User: The target is the septum formation inhibitor Maf from Flavobacteriales.

Target sequence: MLITADTIVWFNNSALGKPKNRNEAVNMIKYLSNNSHEVISSVCISTNKTQTIINESTKVYFEKLSDNDTTYYASNYDVLDRAGSYGIQDYIGYLGISRIDGCYNNVLGFPTSLFCKTINKMKL

Starting minibinder: QELKVEIPLILPGSSSGSRRPASSSLELPKDGSNLKKLVEKARRDAKEHYGDDESDIDRYVTIVEAILLILLPAMNN

Folding the sequences together gives this model.
């Protein structure tokens, strides 16, 4: 079995990519601040016999973030490899994410609940 | 009987060409007898890839363990 996955941050009708530098990360987090966005994952499950594709969206709500908190996070965390410049599991998640509608693990990068439902319908 | 599972070390935000593709390759027996050993292997593979980024290491290991725990019952149905 081969598992492949990709996750995007969808906001204002566009996908947010990875920041090029820490200044772009600050601006991207300010852009998401006091707003909601979607985290959308696509997973491909490939076996000898079948290929199954699943998609899941989770809505994430940011509080208004101070400039100091945003700058501290973007300067001290590994944000450059992350779409939307953040990880929910990090410091910014403790301070700034007030609500999610959907799967938490989908925001981490893998829709475990939908994966479970999909696997249970498959013959392995 | 066992299931070979390949789980990519680069999960979210991979929108453009990565430097090197990397994965954790795990062989899951139907009885789950080596599950802890597989999770430990996944942690070693993540440590090699992410270095001192404990946040991304822990995230990856959590996802791998969840995948294995989902697959194990399904192999026995």
């Amino acid at each position: 079995m081969l598992i492949t996955a990709d996750t995007i941050v969808w906001f204002n009708n566009s996908a947010l990519g990875k920041p090029k530098n820490r200044n772009e990360a600050v601006n991207m987090i300010k852009y998401l601040s006091n707003n909601s966005h979607e985290v959308i994952s696509s997973v491909c499950i490939s076996t000898n016999k079948t290929q199954t594709i699943i998609n899941e969206s989770t809505k994430v709500y940011f509080e208004k973030l101070s400039d100091n908190d945003t700058t501290y996070y973007a300067s001290n965390y590994d944000v450059l490899d992350r779409a939307g410049s953040y990880g929910i599991q990090d410091y910014i998640g403790y301070l700034g994410i007030s609500r999610i509608d959907g799967c938490y693990n989908n925001v981490l990068g893998f829709p475990t609940s939908l994966f479970c439902k999909t696997i249970n319908k498959m013959k392995l | 009987q066992e299931l070979k599972v390949e789980i990519p070390l680069i999960l979210p935000g991979s929108s453009s060409g990565s430097r090197r593709p990397a994965s954790s390759s795990l062989e899951l027996p139907k009885d789950g007898s080596n599950l802890k050993k597989l999770v430990e292997k996944a942690r070693r593979d993540a440590k090699e890839h992410y270095g001192d980024d404990e946040s991304d290491i822990d995230r990856y290991v959590t996802i791998v363990e969840a995948i294995l725990l989902i697959l194990l019952p399904a192999m026995n149905n």

Model: All structures and binding outcomes here are computed predictions, not measurements.

User: Does the binder attach better after the mutation D53S?

Model: No, it is predicted to attach about as before. The binder's loop residue D53 lies against the like-charged target D78, while serine only grazes target D78 and R82. Binder D56 now sits near D78, which may offset any relief. The starting design remains the template, the best so far.

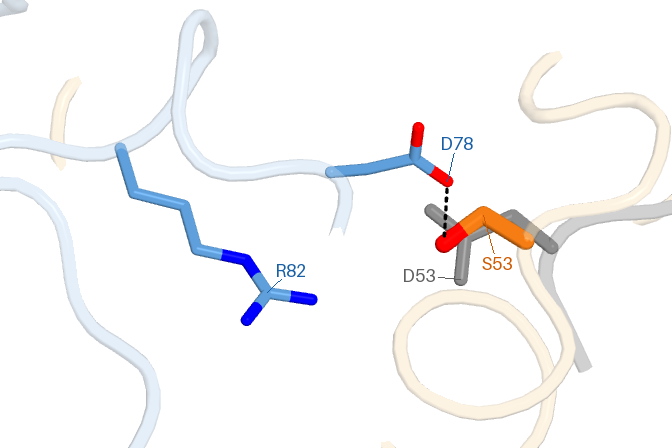
D53S beside target D78 and R82, with the old side chain gray, the new one orange and target residues blue. Here and below, any dashes link polar atoms that lie close in one sampled model; a bond that most other predictions lack is treated as absent in the text.

User: What follows from P8R, P29K and D53S together?

Model: Improvement, predicted to be large. In the binder's first strand, P8 hardly reaches the target, whereas R8 rests against target L2 and T4 and forms backbone hydrogen bonds with I3 and A5. Binder I10 also pairs with target A5, and binder L9 meets target F110. Position 29 has no lasting contact either way. Replacing proline, which lacks a backbone NH, plausibly extends the strand pairing, though P8R is not tested alone. This candidate becomes the template.

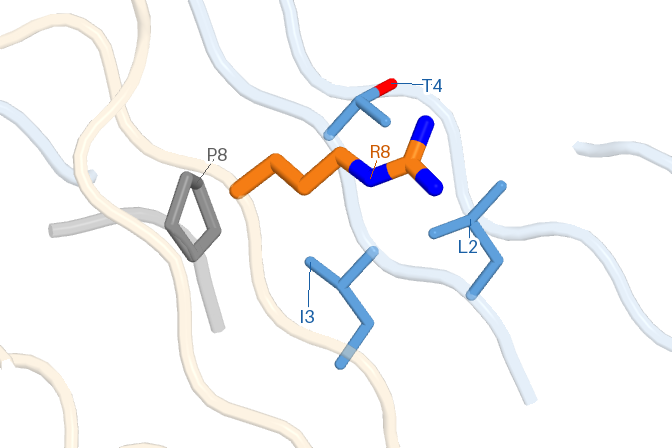
P8R beside target L2, I3 and T4.

User: Does the I10D candidate bind more tightly than this template?

Model: No, predicted binding is essentially unchanged. Aspartate keeps the backbone bonds to target A5 and T7, which may matter more than the side chain. It does bring like charge near target D6, whose salt bridge with binder R19 is lost. The template keeps I10.

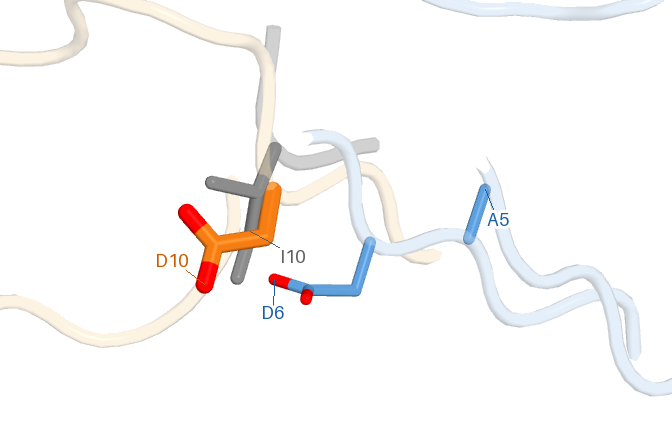
I10D beside target A5 and D6.

User: What is your best estimate for E6K, S14E and I67Y?

Model: They weaken binding, by this estimate, and are dropped. Binder K6 retains its backbone pairing, and E14 loses a faint contact. On the second helix, Y67 touches target I3 and F115 instead of F110 and F115, and binder L9 also leaves F110. Tyrosine may crowd this hydrophobic patch, but its effect is not isolated.

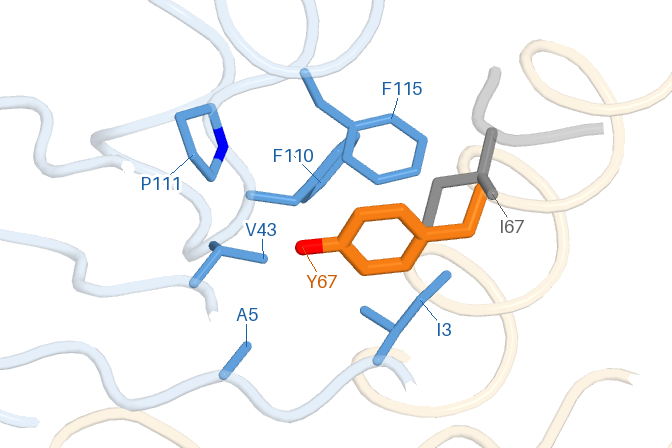
I67Y among target I3, F110, F115 and their neighbours.

User: What does L11V do to the strength of the complex?

Model: Nothing notable is predicted, so L11 stays. This loop leucine leans on target G109, while the shorter valine only brushes target T7, suggesting that the leucine's contact contributes little.

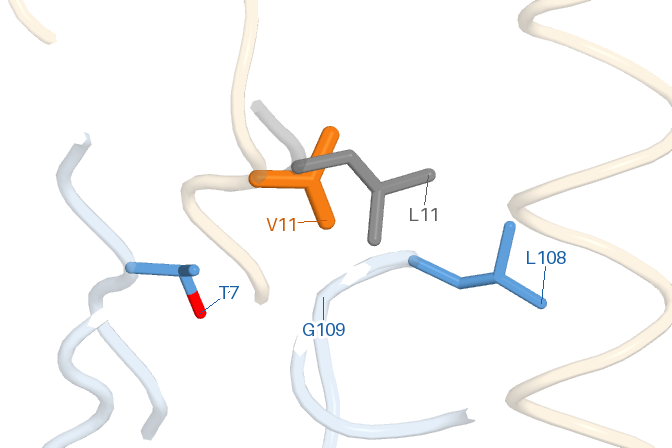
L11V near target T7, L108 and G109.

User: Does the binder attach better after E27V?

Model: Yes, it is predicted to attach better. Neither residue at this position in the binder's second strand makes a stable contact with the target, so the contacts do not explain the gain. E27V joins the template.

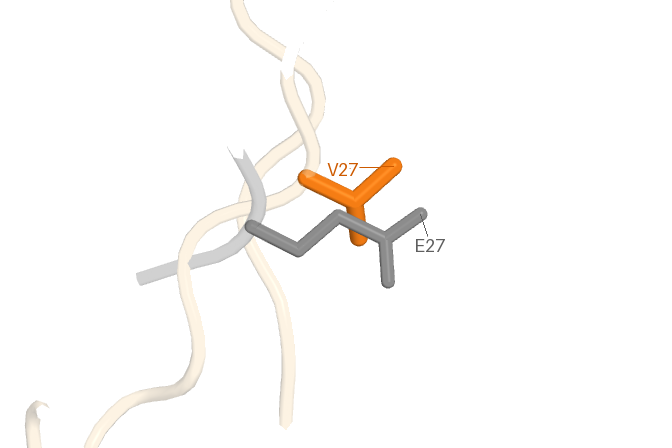
E27V, with no target residue close enough to draw.

User: What is the consequence of I7M, R8M and I10V?

Model: Decline, as modelled, so the template stands. Binder position 7 still just grazes target I3, and M8 and V10 keep their predecessors' contacts. Binder D56 loses a salt bridge to target K18, although packing grows around target L108 and G109. No single cause is clear.

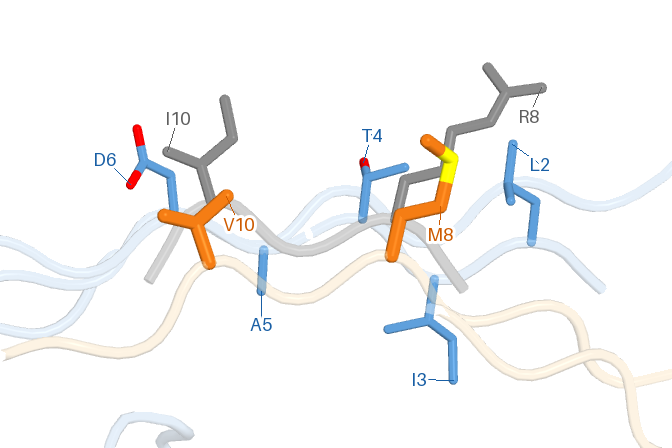
R8M and I10V along target L2 through D6.

User: Does the R8Q candidate bind more tightly than the template?

Model: No, computed binding is essentially unchanged, and R8 stays. Glutamine reproduces the packing against target L2 and T4 and the backbone bonds to I3 and A5. Position 8 therefore seems not to need a positive charge.

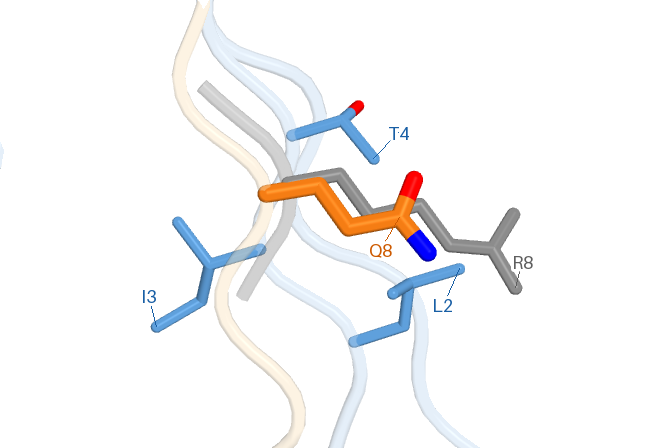
R8Q beside target L2, I3 and T4.

User: Would you estimate that L9N strengthens, weakens or preserves binding?

Model: Weakens, by this estimate. Binder L9 lies against target F110, whereas asparagine hydrogen-bonds to the backbone of target A5. The binder shifts, and its I10 loses the pairing with target A5 and T7. A hydrophobic side chain here probably holds the strand in place, and the template keeps it.

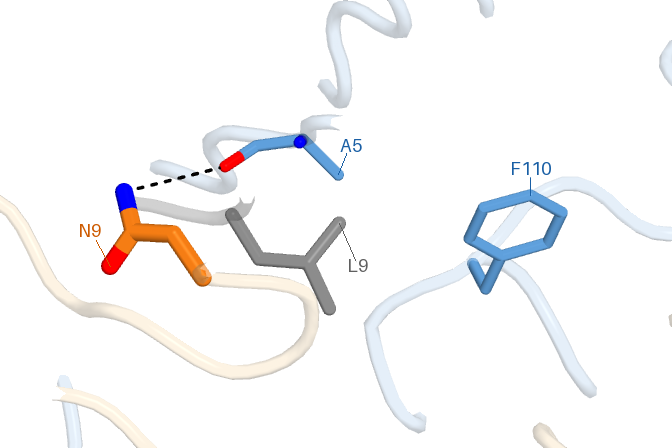
L9N beside target A5 and F110.

User: What do K4Y, P12E and R19N do to the complex?

Model: They are predicted to weaken it and are not kept. Binder Y4 still pairs with target M1. E12 gives up proline's packing on target T7 and G109 for a salt bridge with target K18, while binder D56 loses its own. N19 loses the bridge to target D6. The net loss of charge pairing may contribute.

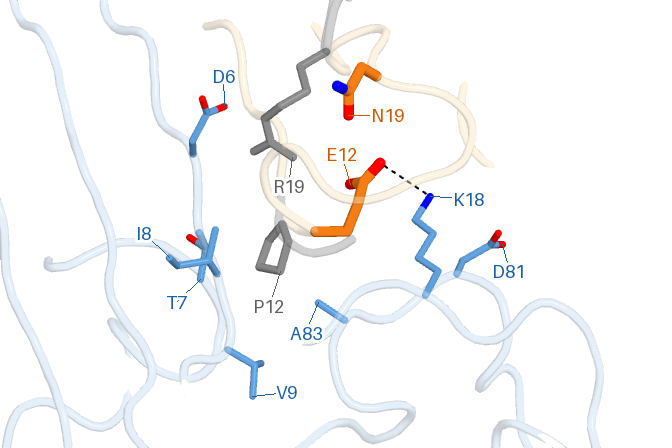
P12E and R19N near target residues including D6, T7 and K18.

User: Does the binder attach better with E6R, S55L and I70V?

Model: No, it is expected to attach less well, so the template stands. Binder R6 preserves the strand contacts. L55 touches target R82 without serine's hydrogen bond, and V70 keeps target F115, C116 and I119 but no longer reaches T112. Either loss on the helix could matter.

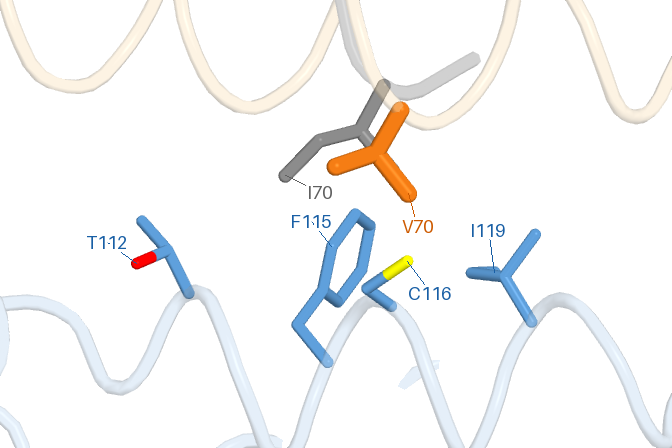
I70V beside target T112, F115, C116 and I119.

User: What effect do P12S, S53N and D56E have on binding?

Model: None, by prediction. Binder position 12 moves from target T7 and G109 to K18, N53 gains a hydrogen bond to target D81, and the salt bridge from position 56 switches from target K18 to R82. These polar contacts appear exchangeable, and the template is unchanged.

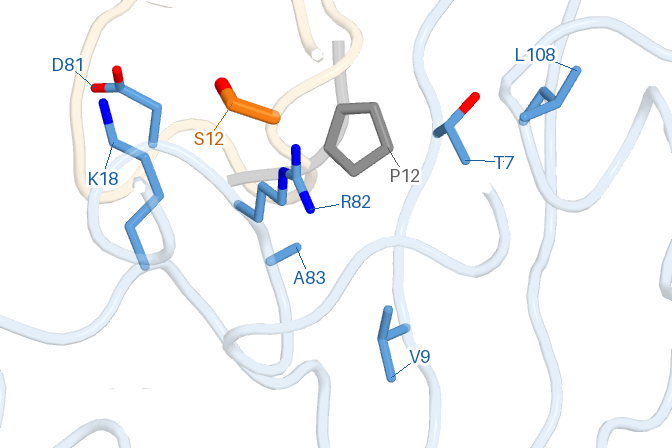
P12S near target residues including T7 and K18.

User: Does the candidate with K4P, S25D and S53D bind more tightly?

Model: No, predicted binding is weaker, and it is set aside. Binder P4 loses the backbone bond to target M1, and the binder slides so that its R8 pairs with M1 instead. D25 stays off the interface, and D53 again meets the like-charged target D78. Proline disrupting the strand is plausible, though not isolated.

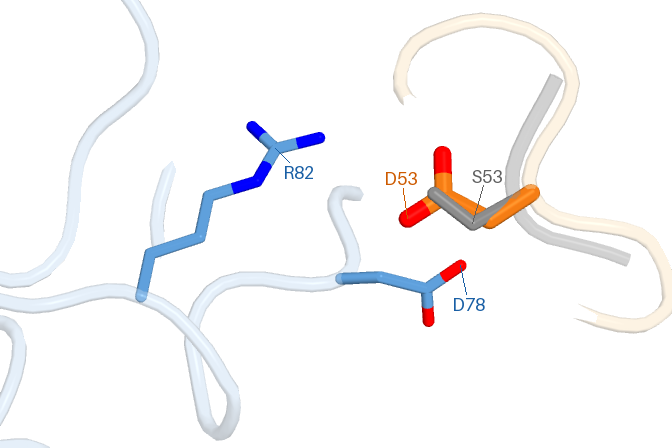
S53D near target D78 and R82, with the old binder laid onto the new pose.

User: What is your best estimate for S55W?

Model: It preserves binding, by this estimate. Tryptophan trades serine's hydrogen bond to target R82 for packing across D81, R82, G87 and Q89. Covering this polar surface with a large ring seems to bring no net benefit, and S55 stays.

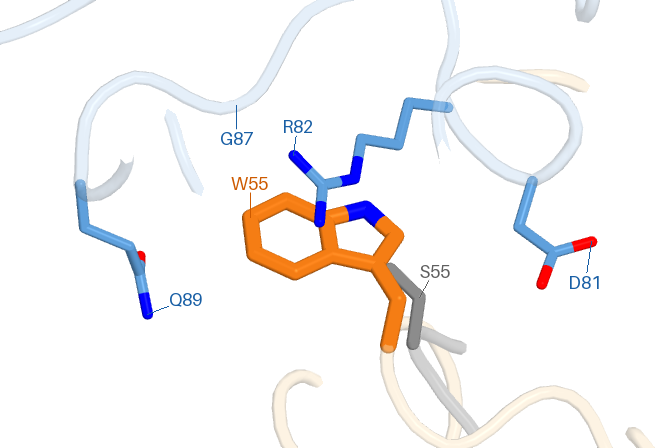
S55W beside target D81, R82, G87 and Q89.

User: What does E54K do to the strength of the complex?

Model: Nothing notable, as modelled. Both side chains only skim target D81 from the start of the binder's second helix, probably too loosely for the charge reversal to matter. E54 stays.

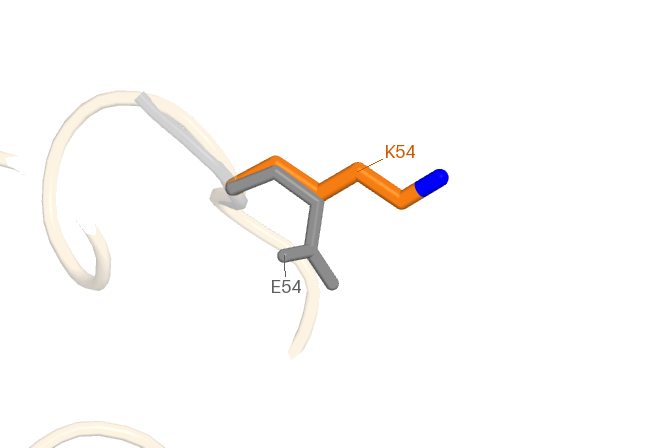
E54K, with no target residue close enough to draw.

User: Does the binder attach better after R59W?

Model: No, it is predicted to attach less well, so R59 stays. Tryptophan keeps arginine's contact with target L108, adds a hydrogen bond to that residue's backbone and touches target R82. These added contacts leave the decline unexplained.

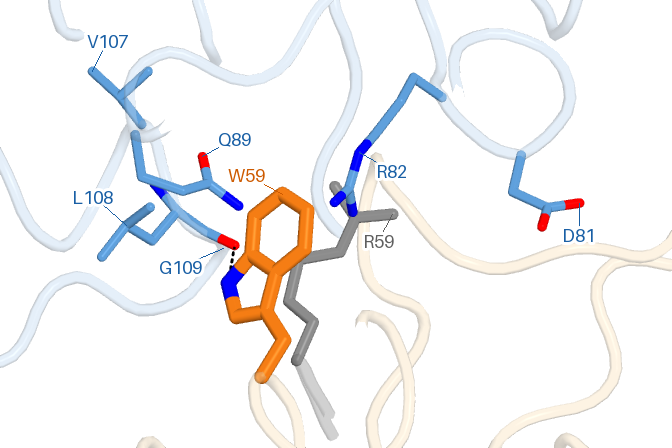
R59W near target residues including R82 and L108.

User: What is the binding consequence of I10M, E54R and D56G?

Model: None is predicted, and the template stands. Binder M10 keeps the pairing with target A5 and T7, R54 remains peripheral, and G56 gives up the salt bridge to target K18. That bridge looks dispensable, although new packing on target L108, G109 and F115 may compensate.

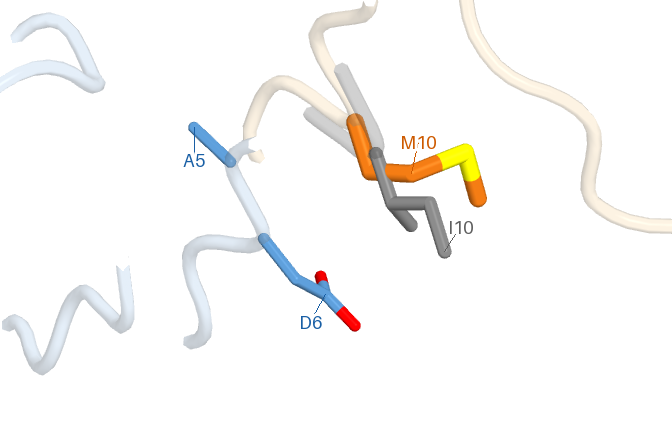
I10M beside target A5 and D6.

User: Does the P12Y candidate bind more tightly than the template?

Model: No, modelled binding is essentially unchanged. Where proline rests on target T7 and G109, tyrosine contacts T7, V9, V39, A83 and V107, with hydrogen bonds to the backbones of T7, A83 and V107. Binder D56 loses its bridge to target K18. The broader contact brings no evident gain, and P12 stays.

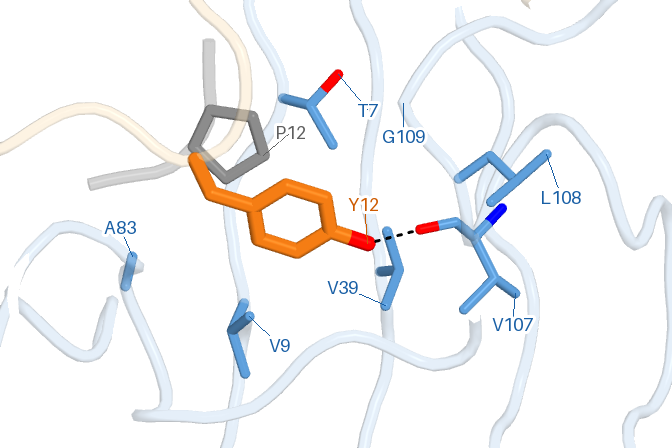
P12Y among target residues including T7, V9, V39, A83 and V107.

User: What do I70E, L71V and M75R do to the complex?

Model: They are predicted to weaken it greatly and are discarded. Binder E70 puts a charge against target T112, F115 and C116 and loses I119. V71 exchanges target M1 for F115, and binder positions 74 and 75 lose touch with target L124. Burying a carboxylate in this largely hydrophobic patch is probably costly, though the other mutations may contribute.

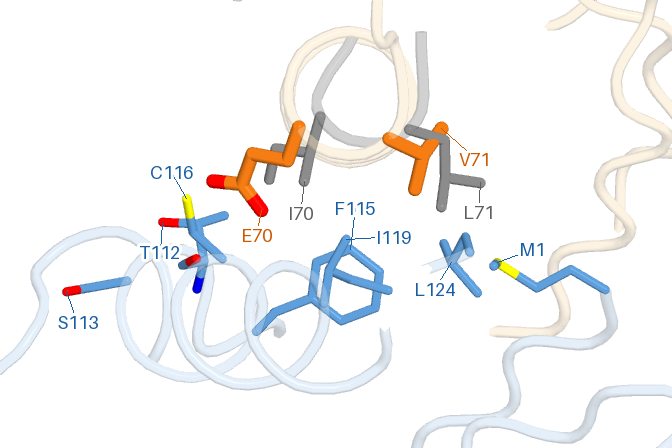
I70E and L71V near target residues including M1, F115 and I119.

User: Which design is best overall?

Model: The template carrying P8R, E27V, P29K and D53S, which is predicted to bind far better than the start.

Final sequence: QELKVEIRLILPGSSSGSRRPASSSLVLKKDGSNLKKLVEKARRDAKEHYGDSESDIDRYVTIVEAILLILLPAMNN

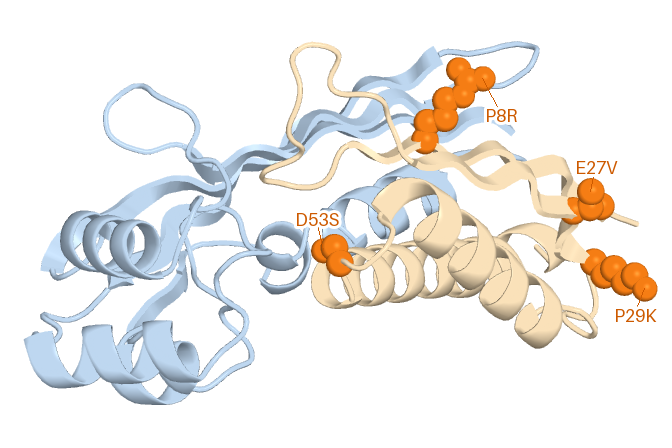
The final complex, with the target pale blue, the binder pale orange and side chains that differ from the start as orange spheres.

User: What does this target want from a binder?

Model: The predictions favor a strand whose positions 4, 6, 8 and 10 pair with the backbone of target M1, I3, A5 and T7. Some side chains can vary, with arginine or glutamine at 8 and isoleucine or aspartate at 10, but position 9 favors leucine over asparagine against target F110.

They also favor a hydrophobic helix face, with binder I63, I67, I70, L71 and A74 covering target F110, F115, I119 and L124. In the binder, arginine is preferred to tryptophan at 59 and valine to glutamate at 27, for unclear reasons. Positions 11, 12 and 53 to 56 accept several substitutions without gain.

Proline in the pairing strand, tyrosine at 67, and a smaller or charged residue at 70 look best avoided, though that evidence comes from combined mutations.